# Fitting a helical minibinder to a histidine phosphatase

How can a small protein grip a surface rich in arginine? Acidic side chains can pair with the positive charges, but they must shed water to do so, and the nonpolar patches in between need partners too. That is the problem posed by this site on a histidine phosphatase family protein from Kouleothrix sp.

Target: MTDRLILIRHSQSRPAPGLAPSHYPLTELGRRRCRALAARLAAYAPDLIVASDERKTRETAALTAAHMGLPHVVAPDLHEHRREQVGWLAQEQFDASVQAGFAQPDARVFGEETFNQARDRFAGGVRAALAQHAGHRIAIVTHGTVLALFIAQHAGVAAMPFWHSLGMPAIVVVALPGYRLLEVVEQVRE

Starting binder: SSEEIQEAFEIAIEPVEKELKILYKILKKFKKEGNKKGQEVVQKEAKVLEKIEEFLYDNFGLRRD

The 65-residue binder has two helices and a C-terminal tail. Its first helix meets the target's R14 and R32, its second lies across the target's L29, R32 and R33, and its tail reaches toward the target's Q91 and K56. All mutations are in the binder. Every structure and binding outcome here is computed, and none has been measured.

## Variant 1

How does the starting design respond to I13W/E17D/E53P/D65E?

Result: The variant is a far poorer predicted binder and is dropped. It has no reliable modelled placement, so only the old contacts offer clues. Binder I13 grazes the target's R14, while binder E17 and E53 form salt bridges with the target's R14 and R32. In the tail, D65 pairs with the target's K56 and hydrogen-bonds to its R9 and S13. Changing an acid's length could spoil such pairings, and proline may distort the second helix, but no single mutation can be blamed.

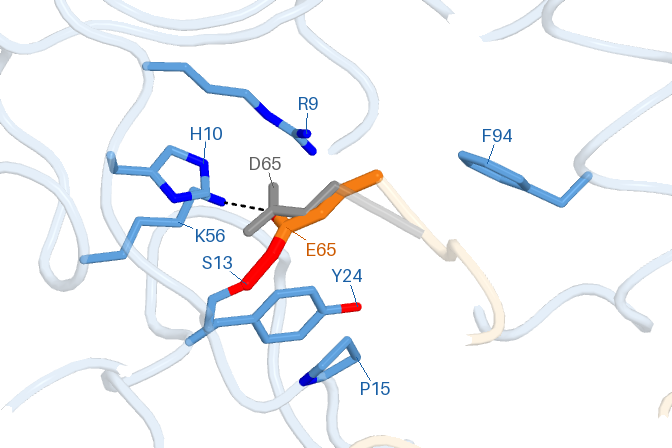
D65E near the target's R9, S13 and K56, with the old side chain gray, the new one orange and target residues blue. Here and below, any dashes link polar atoms that lie close in one sampled model; the description keeps to bonds found in a majority of the models.

## Variant 2

What does E53V/D58E/L62S do to the starting design?

Result: These mutations are predicted to be severely damaging, and are discarded. Again the binder cannot be placed with confidence. Valine cannot replace E53's salt bridge to the target's R32, and serine offers less surface than L62, which rests on the target's Q91. D58E keeps its charge, though the longer side chain may fit less well between the target's R33 and R189.

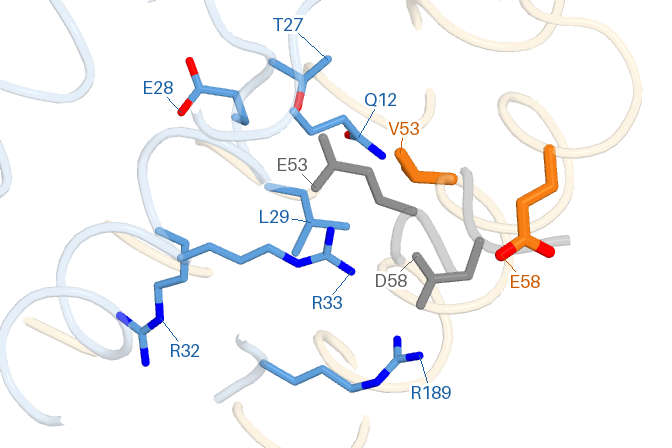
E53V and D58E beside the target's L29, R32, R33 and R189.

## Variant 3

Does E54N/L62P help or hurt the starting design?

Result: The pair is predicted to stabilize the complex, and this becomes the best design so far. Binder E54, in the second helix, pairs with the target's R33 but also lies near the target's negative E190. Asparagine hydrogen-bonds to R33 without that charge, plausibly relieving repulsion. In the tail, P62 leans on the target's P15 instead of Q91 and may stiffen the backbone. Either mutation could supply the gain, which comes despite the loss of binder E50's salt bridge to the target's R32.

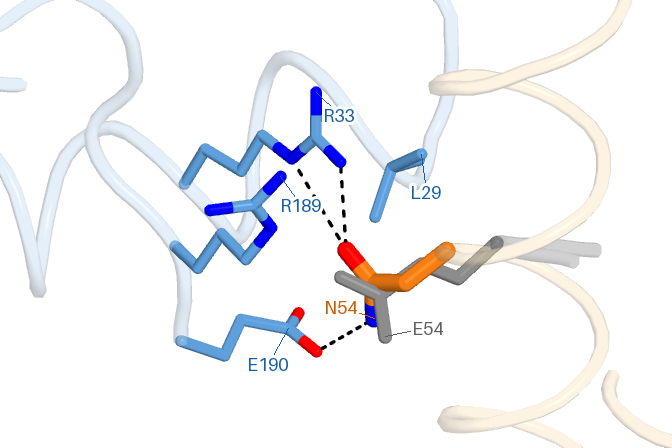
E54N with the target's L29, R33, R189 and E190.

## Variant 4

What follows when E7K/V41A/N59D is added to variant 3?

Result: The set is predicted to be tolerated, with no clear gain, so variant 3 stays. None of these helical positions touches the target steadily before or after mutation, which fits the outcome. Binder R64 stops packing against the target's Q91, at no evident cost.

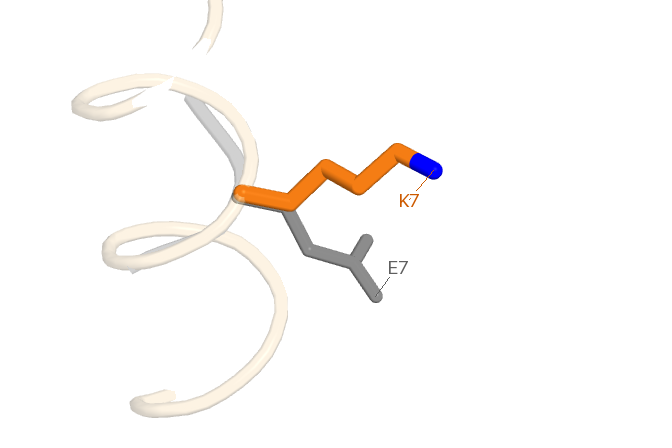
E7K, with no target residue close enough to be drawn.

## Variant 5

How does variant 3 fare with its tail rewritten as P62G/R63S/R64F/D65E?

Result: Predicted to destabilize the complex greatly, this tail is set aside. Binder F64 still lies against the target's P15 and Q91, but cannot make arginine's side-chain hydrogen bonds, and the links to Q91 and the L89 backbone disappear. Binder E65 keeps the salt bridge to the target's K56, yet loses the hydrogen bond to R9 and approaches the target's own E54, a like charge. Binder S63 picks up R9, while G62 makes only glancing contact and probably loosens the tail.

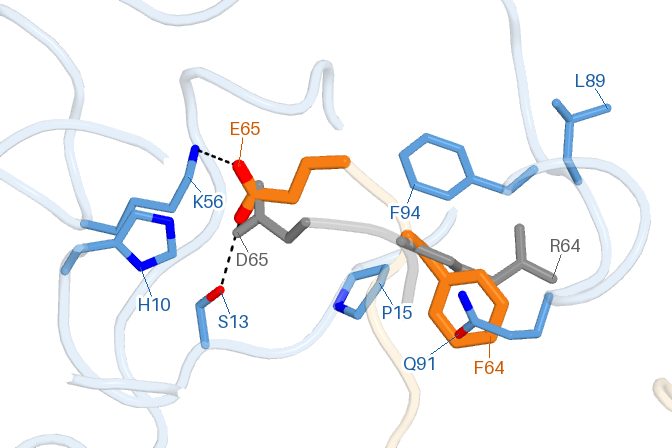
D65E and R64F among the target's S13, P15, K56, L89 and Q91.

## Variant 6

What is the effect of V48P/N54E/R63K/R64H on variant 3?

Result: This is a poorer predicted binder, and it is not kept. The local contacts look reasonable: binder E54 regains its salt bridge to the target's R33, K63 holds the target's Q91, and H64 keeps the hydrogen bonds of R64 while adding contact with the target's F94. However, the binder's S2 and E3 lose touch with the target's Q91. Proline at position 48, away from the target, may also strain the second helix.

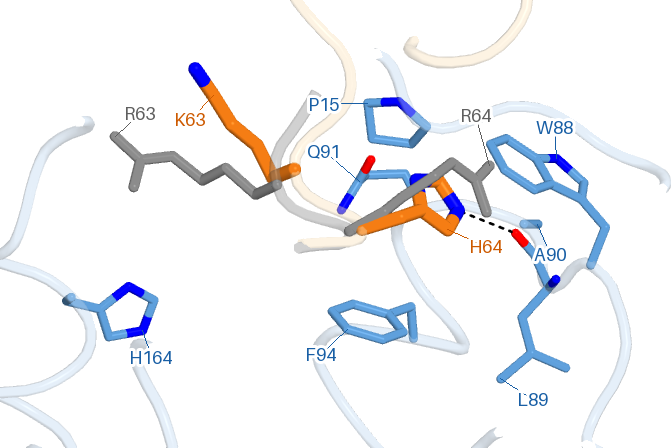
R64H and R63K near the target's P15, W88, Q91 and F94.

## Variant 7

What does E3S alone change in variant 3?

Result: The mutation is predicted to be harmless but no real help, and is left out. At the start of the first helix, E3 hydrogen-bonds to the backbone of the target's Q91, whereas S3 bonds to the target's E92, as does binder S1. Binder E17 loses its salt bridge to the target's R14, so gains and losses may roughly cancel.

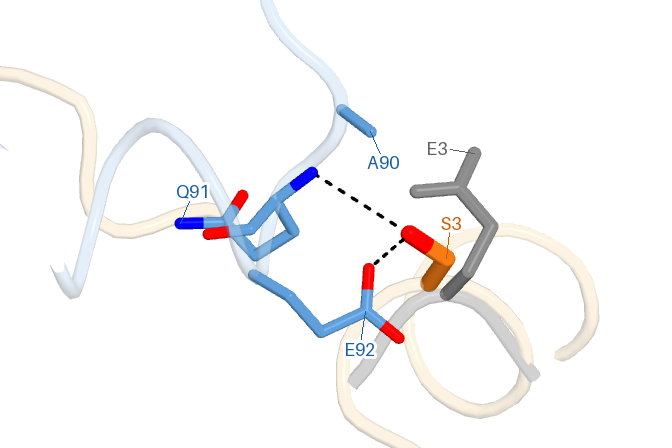
E3S beside the target's A90, Q91 and E92.

## Variant 8

Where does E3Q/Y24Q/Y57F/D58N leave variant 3?

Result: The combination is predicted to be harmful, so variant 3 stands. Binder F57 covers the target's Q12, T27 and L29 just as tyrosine does. Binder N58, however, trades salt bridges to the target's R33 and R189 for a hydrogen bond to R33. Binder Q24 loses tyrosine's hydrogen bond to the target's R32, and Q3 only brushes the target. These weakened polar contacts are likelier causes than the ring swap.

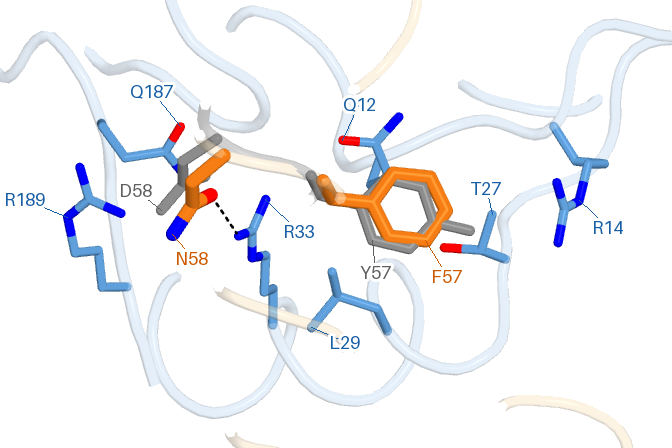
Y57F and D58N with the target's Q12, T27, L29, R33 and R189.

## Variant 9

What happens to variant 3 with K37E/V41A/Q43R/G61A?

Result: Together these are predicted to be advantageous, giving a new best design so far. Positions 37, 41 and 43 in the second helix and 61 in the tail have no lasting target contact, so the effect is presumably indirect. Alanine favors helices more than valine does and restricts the backbone more than glycine. Elsewhere, binder E50 regains its salt bridge to the target's R32, and P62 shifts from the target's P15 to Q91.

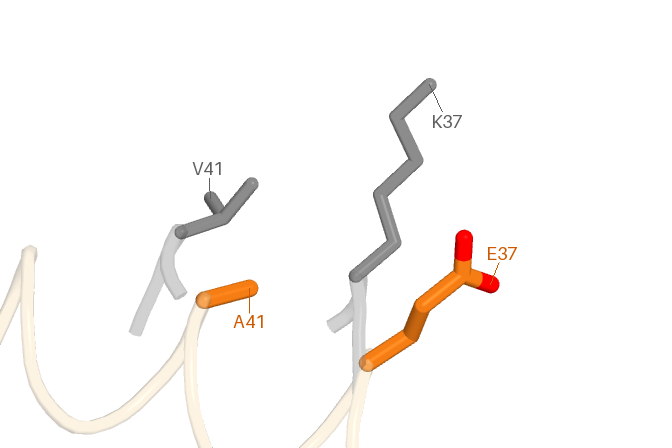
K37E and V41A, with no target residue near enough to show.

## Variant 10

Does S1T make a difference to variant 9?

Result: Predicted binding is essentially unchanged, and serine stays. The binder's first residue goes from no steady contact to skimming the target's E92. An extra methyl group on a probably mobile chain end has little to offer.

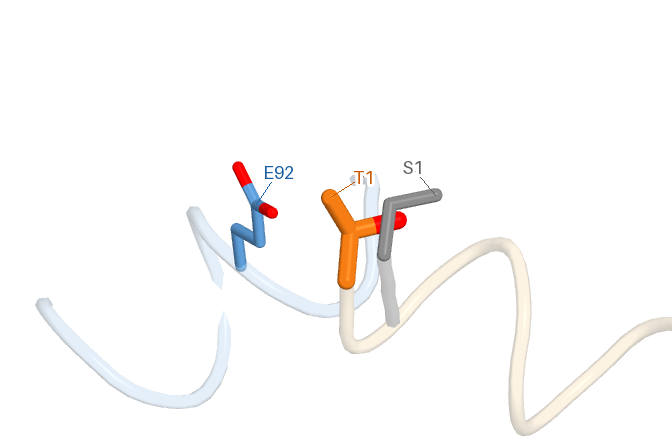
S1T next to the target's E92.

## Variant 11

How does variant 9 respond to N59D on its own?

Result: N59D is predicted to be helpful and is carried forward. Neither residue at this position, the end of the second helix, contacts the target steadily. Binder Y24 now packs against the target's R32, while binder E50 leaves it and N54 loses a hydrogen bond to the target's E190. These shifts do not clearly explain the gain. Added negative charge might suit the basic site, but the same mutation brings no gain as part of variant 4, so context may matter.

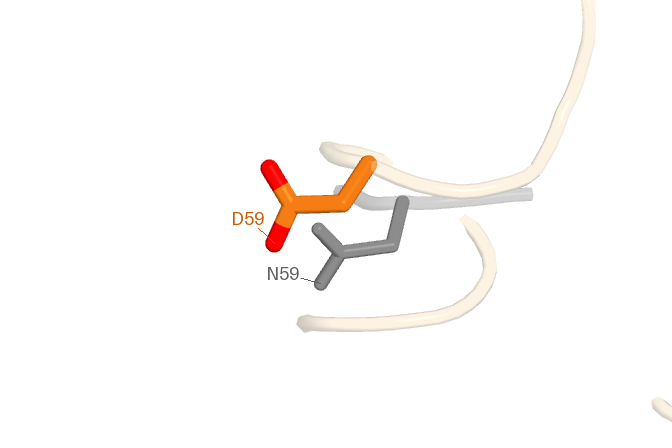
N59D, with no target residue within drawing range.

## Variant 12

What does N54W/D58H do to variant 11?

Result: The pair is predicted to be highly damaging and is rejected. No trustworthy arrangement of the complex emerges. Binder N54 and D58 both engage the target's R33, and D58 also pairs with the target's R189. Tryptophan may crowd this polar patch, and histidine lacks the negative charge that suits its arginines.

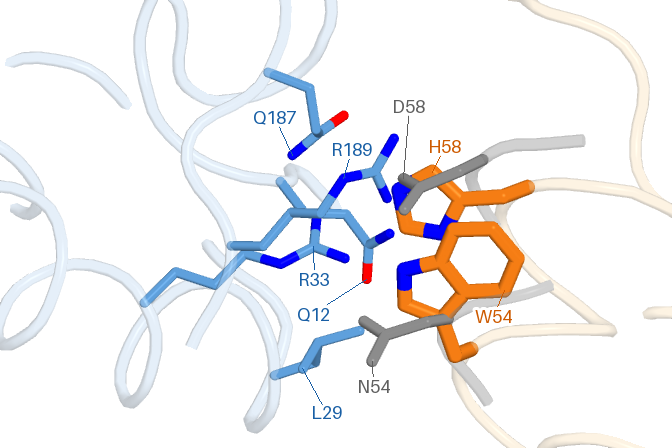
N54W and D58H near the target's L29, R33 and R189.

## Variant 13

What comes of putting I13M/E53R/Y57H into variant 11?

Result: A much poorer predicted binder emerges, so variant 11 remains. With no dependable model of the complex, the causes must be inferred. E53R puts a positive charge where an acid pairs with the target's R32. Y57H shrinks the ring that covers the target's Q12, T27 and L29 and removes the hydroxyl that bonds to its R14. Binder I13 has little contact to lose.

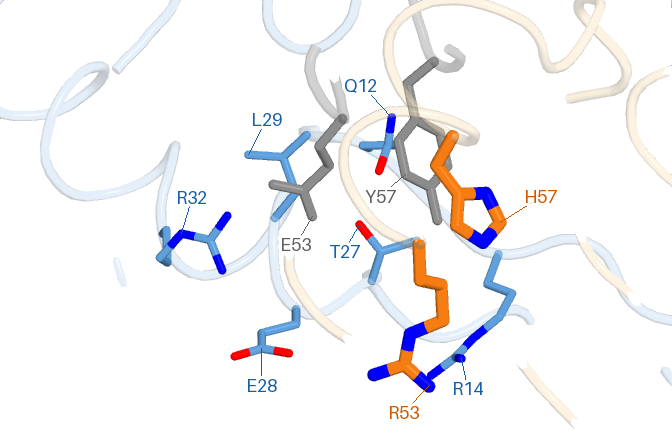
Y57H and E53R facing the target's Q12, R14, L29 and R32.

## Variant 14

How does E7K/E14K/K21A affect variant 11?

Result: These mutations are predicted to stabilize the complex, making this the best design so far. All lie in the first helix without steady target contact, and the interface shows no change that explains the gain. Altered charge balance or helix stability within the binder is possible. The binder becomes more positive overall, so simply matching the basic site with more acid is no general rule.

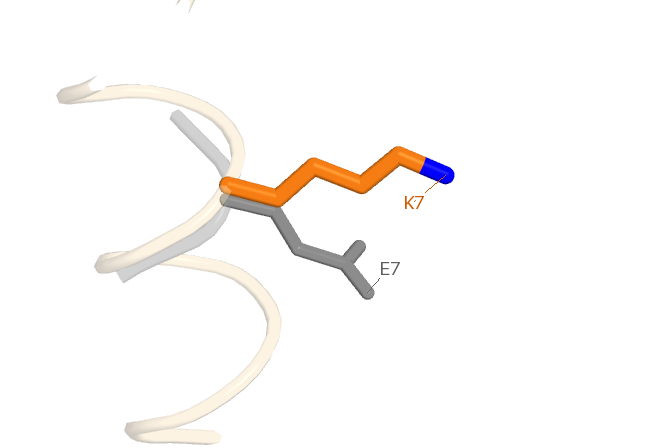
E7K, shown without target residues because none is close enough.

## Variant 15

What is the outcome of D59N/R63K/R64H in variant 14?

Result: The set is predicted to destabilize the complex sharply and is not adopted. Here binder R63, despite lying near the target's positive R9, packs on the target's W163 and hydrogen-bonds to the backbones of W163 and L166. Lysine keeps only the backbone link to the target's Q91, while H64 again preserves the contacts of R64. Losing arginine's reach at 63 is a plausible cause, but the variant also undoes the helpful N59D, and binder E3 and P62 lose contact with the target's Q91.

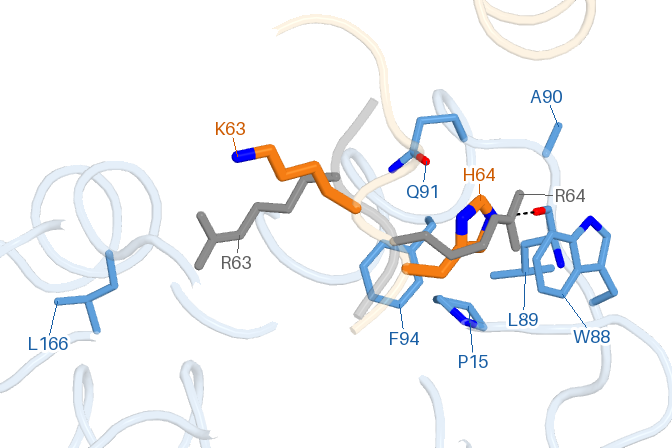
R64H and R63K among the target's W88, Q91, F94 and L166.

## The final design

Variant 14 is the best overall and a far better predicted binder than the start, with a confidently modelled interface. It carries E7K/E14K/K21A/K37E/V41A/Q43R/E54N/N59D/G61A/L62P.

Final binder: SSEEIQKAFEIAIKPVEKELAILYKILKKFKKEGNKEGQEAVRKEAKVLEKIENFLYDDFAPRRD

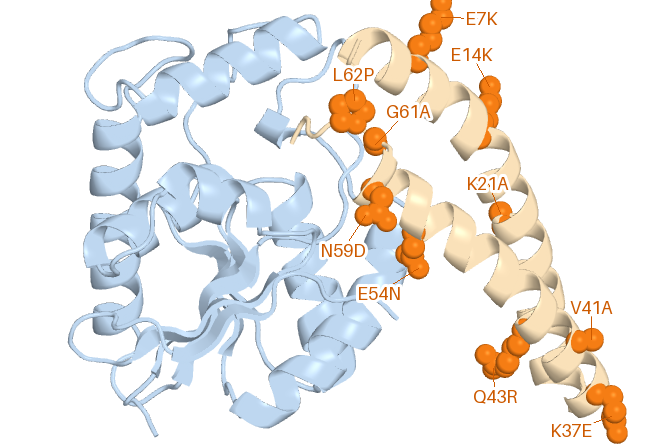
The final complex, with the target pale blue, the binder pale orange and the side chains that differ from the start as orange spheres.

## What this target wants

The predictions favor acids facing the target's arginines: binder E17 at R14, E53 at R32, and D58 between R33 and R189. At binder position 54, close to the target's E190, they favor a small neutral hydrogen-bonding group. Binder Y57 supplies an aromatic cover for the target's Q12, T27 and L29, and binder Y24 meets the target's R32.

In the tail, they favor P62, R63 and R64 around the target's Q91, with the arginines reaching exposed target backbone, and the short acid D65 at the target's K56 and S13. Changes at the N-terminus matter little, whereas several gains come from positions outside the interface.

The predictions argue against new prolines within the second helix, bulky rings at 54 and 58, removing or reversing the charge at 53 or 58, and replacing the tail's arginines. These warnings all come from combined mutations, so each is an inference about its position.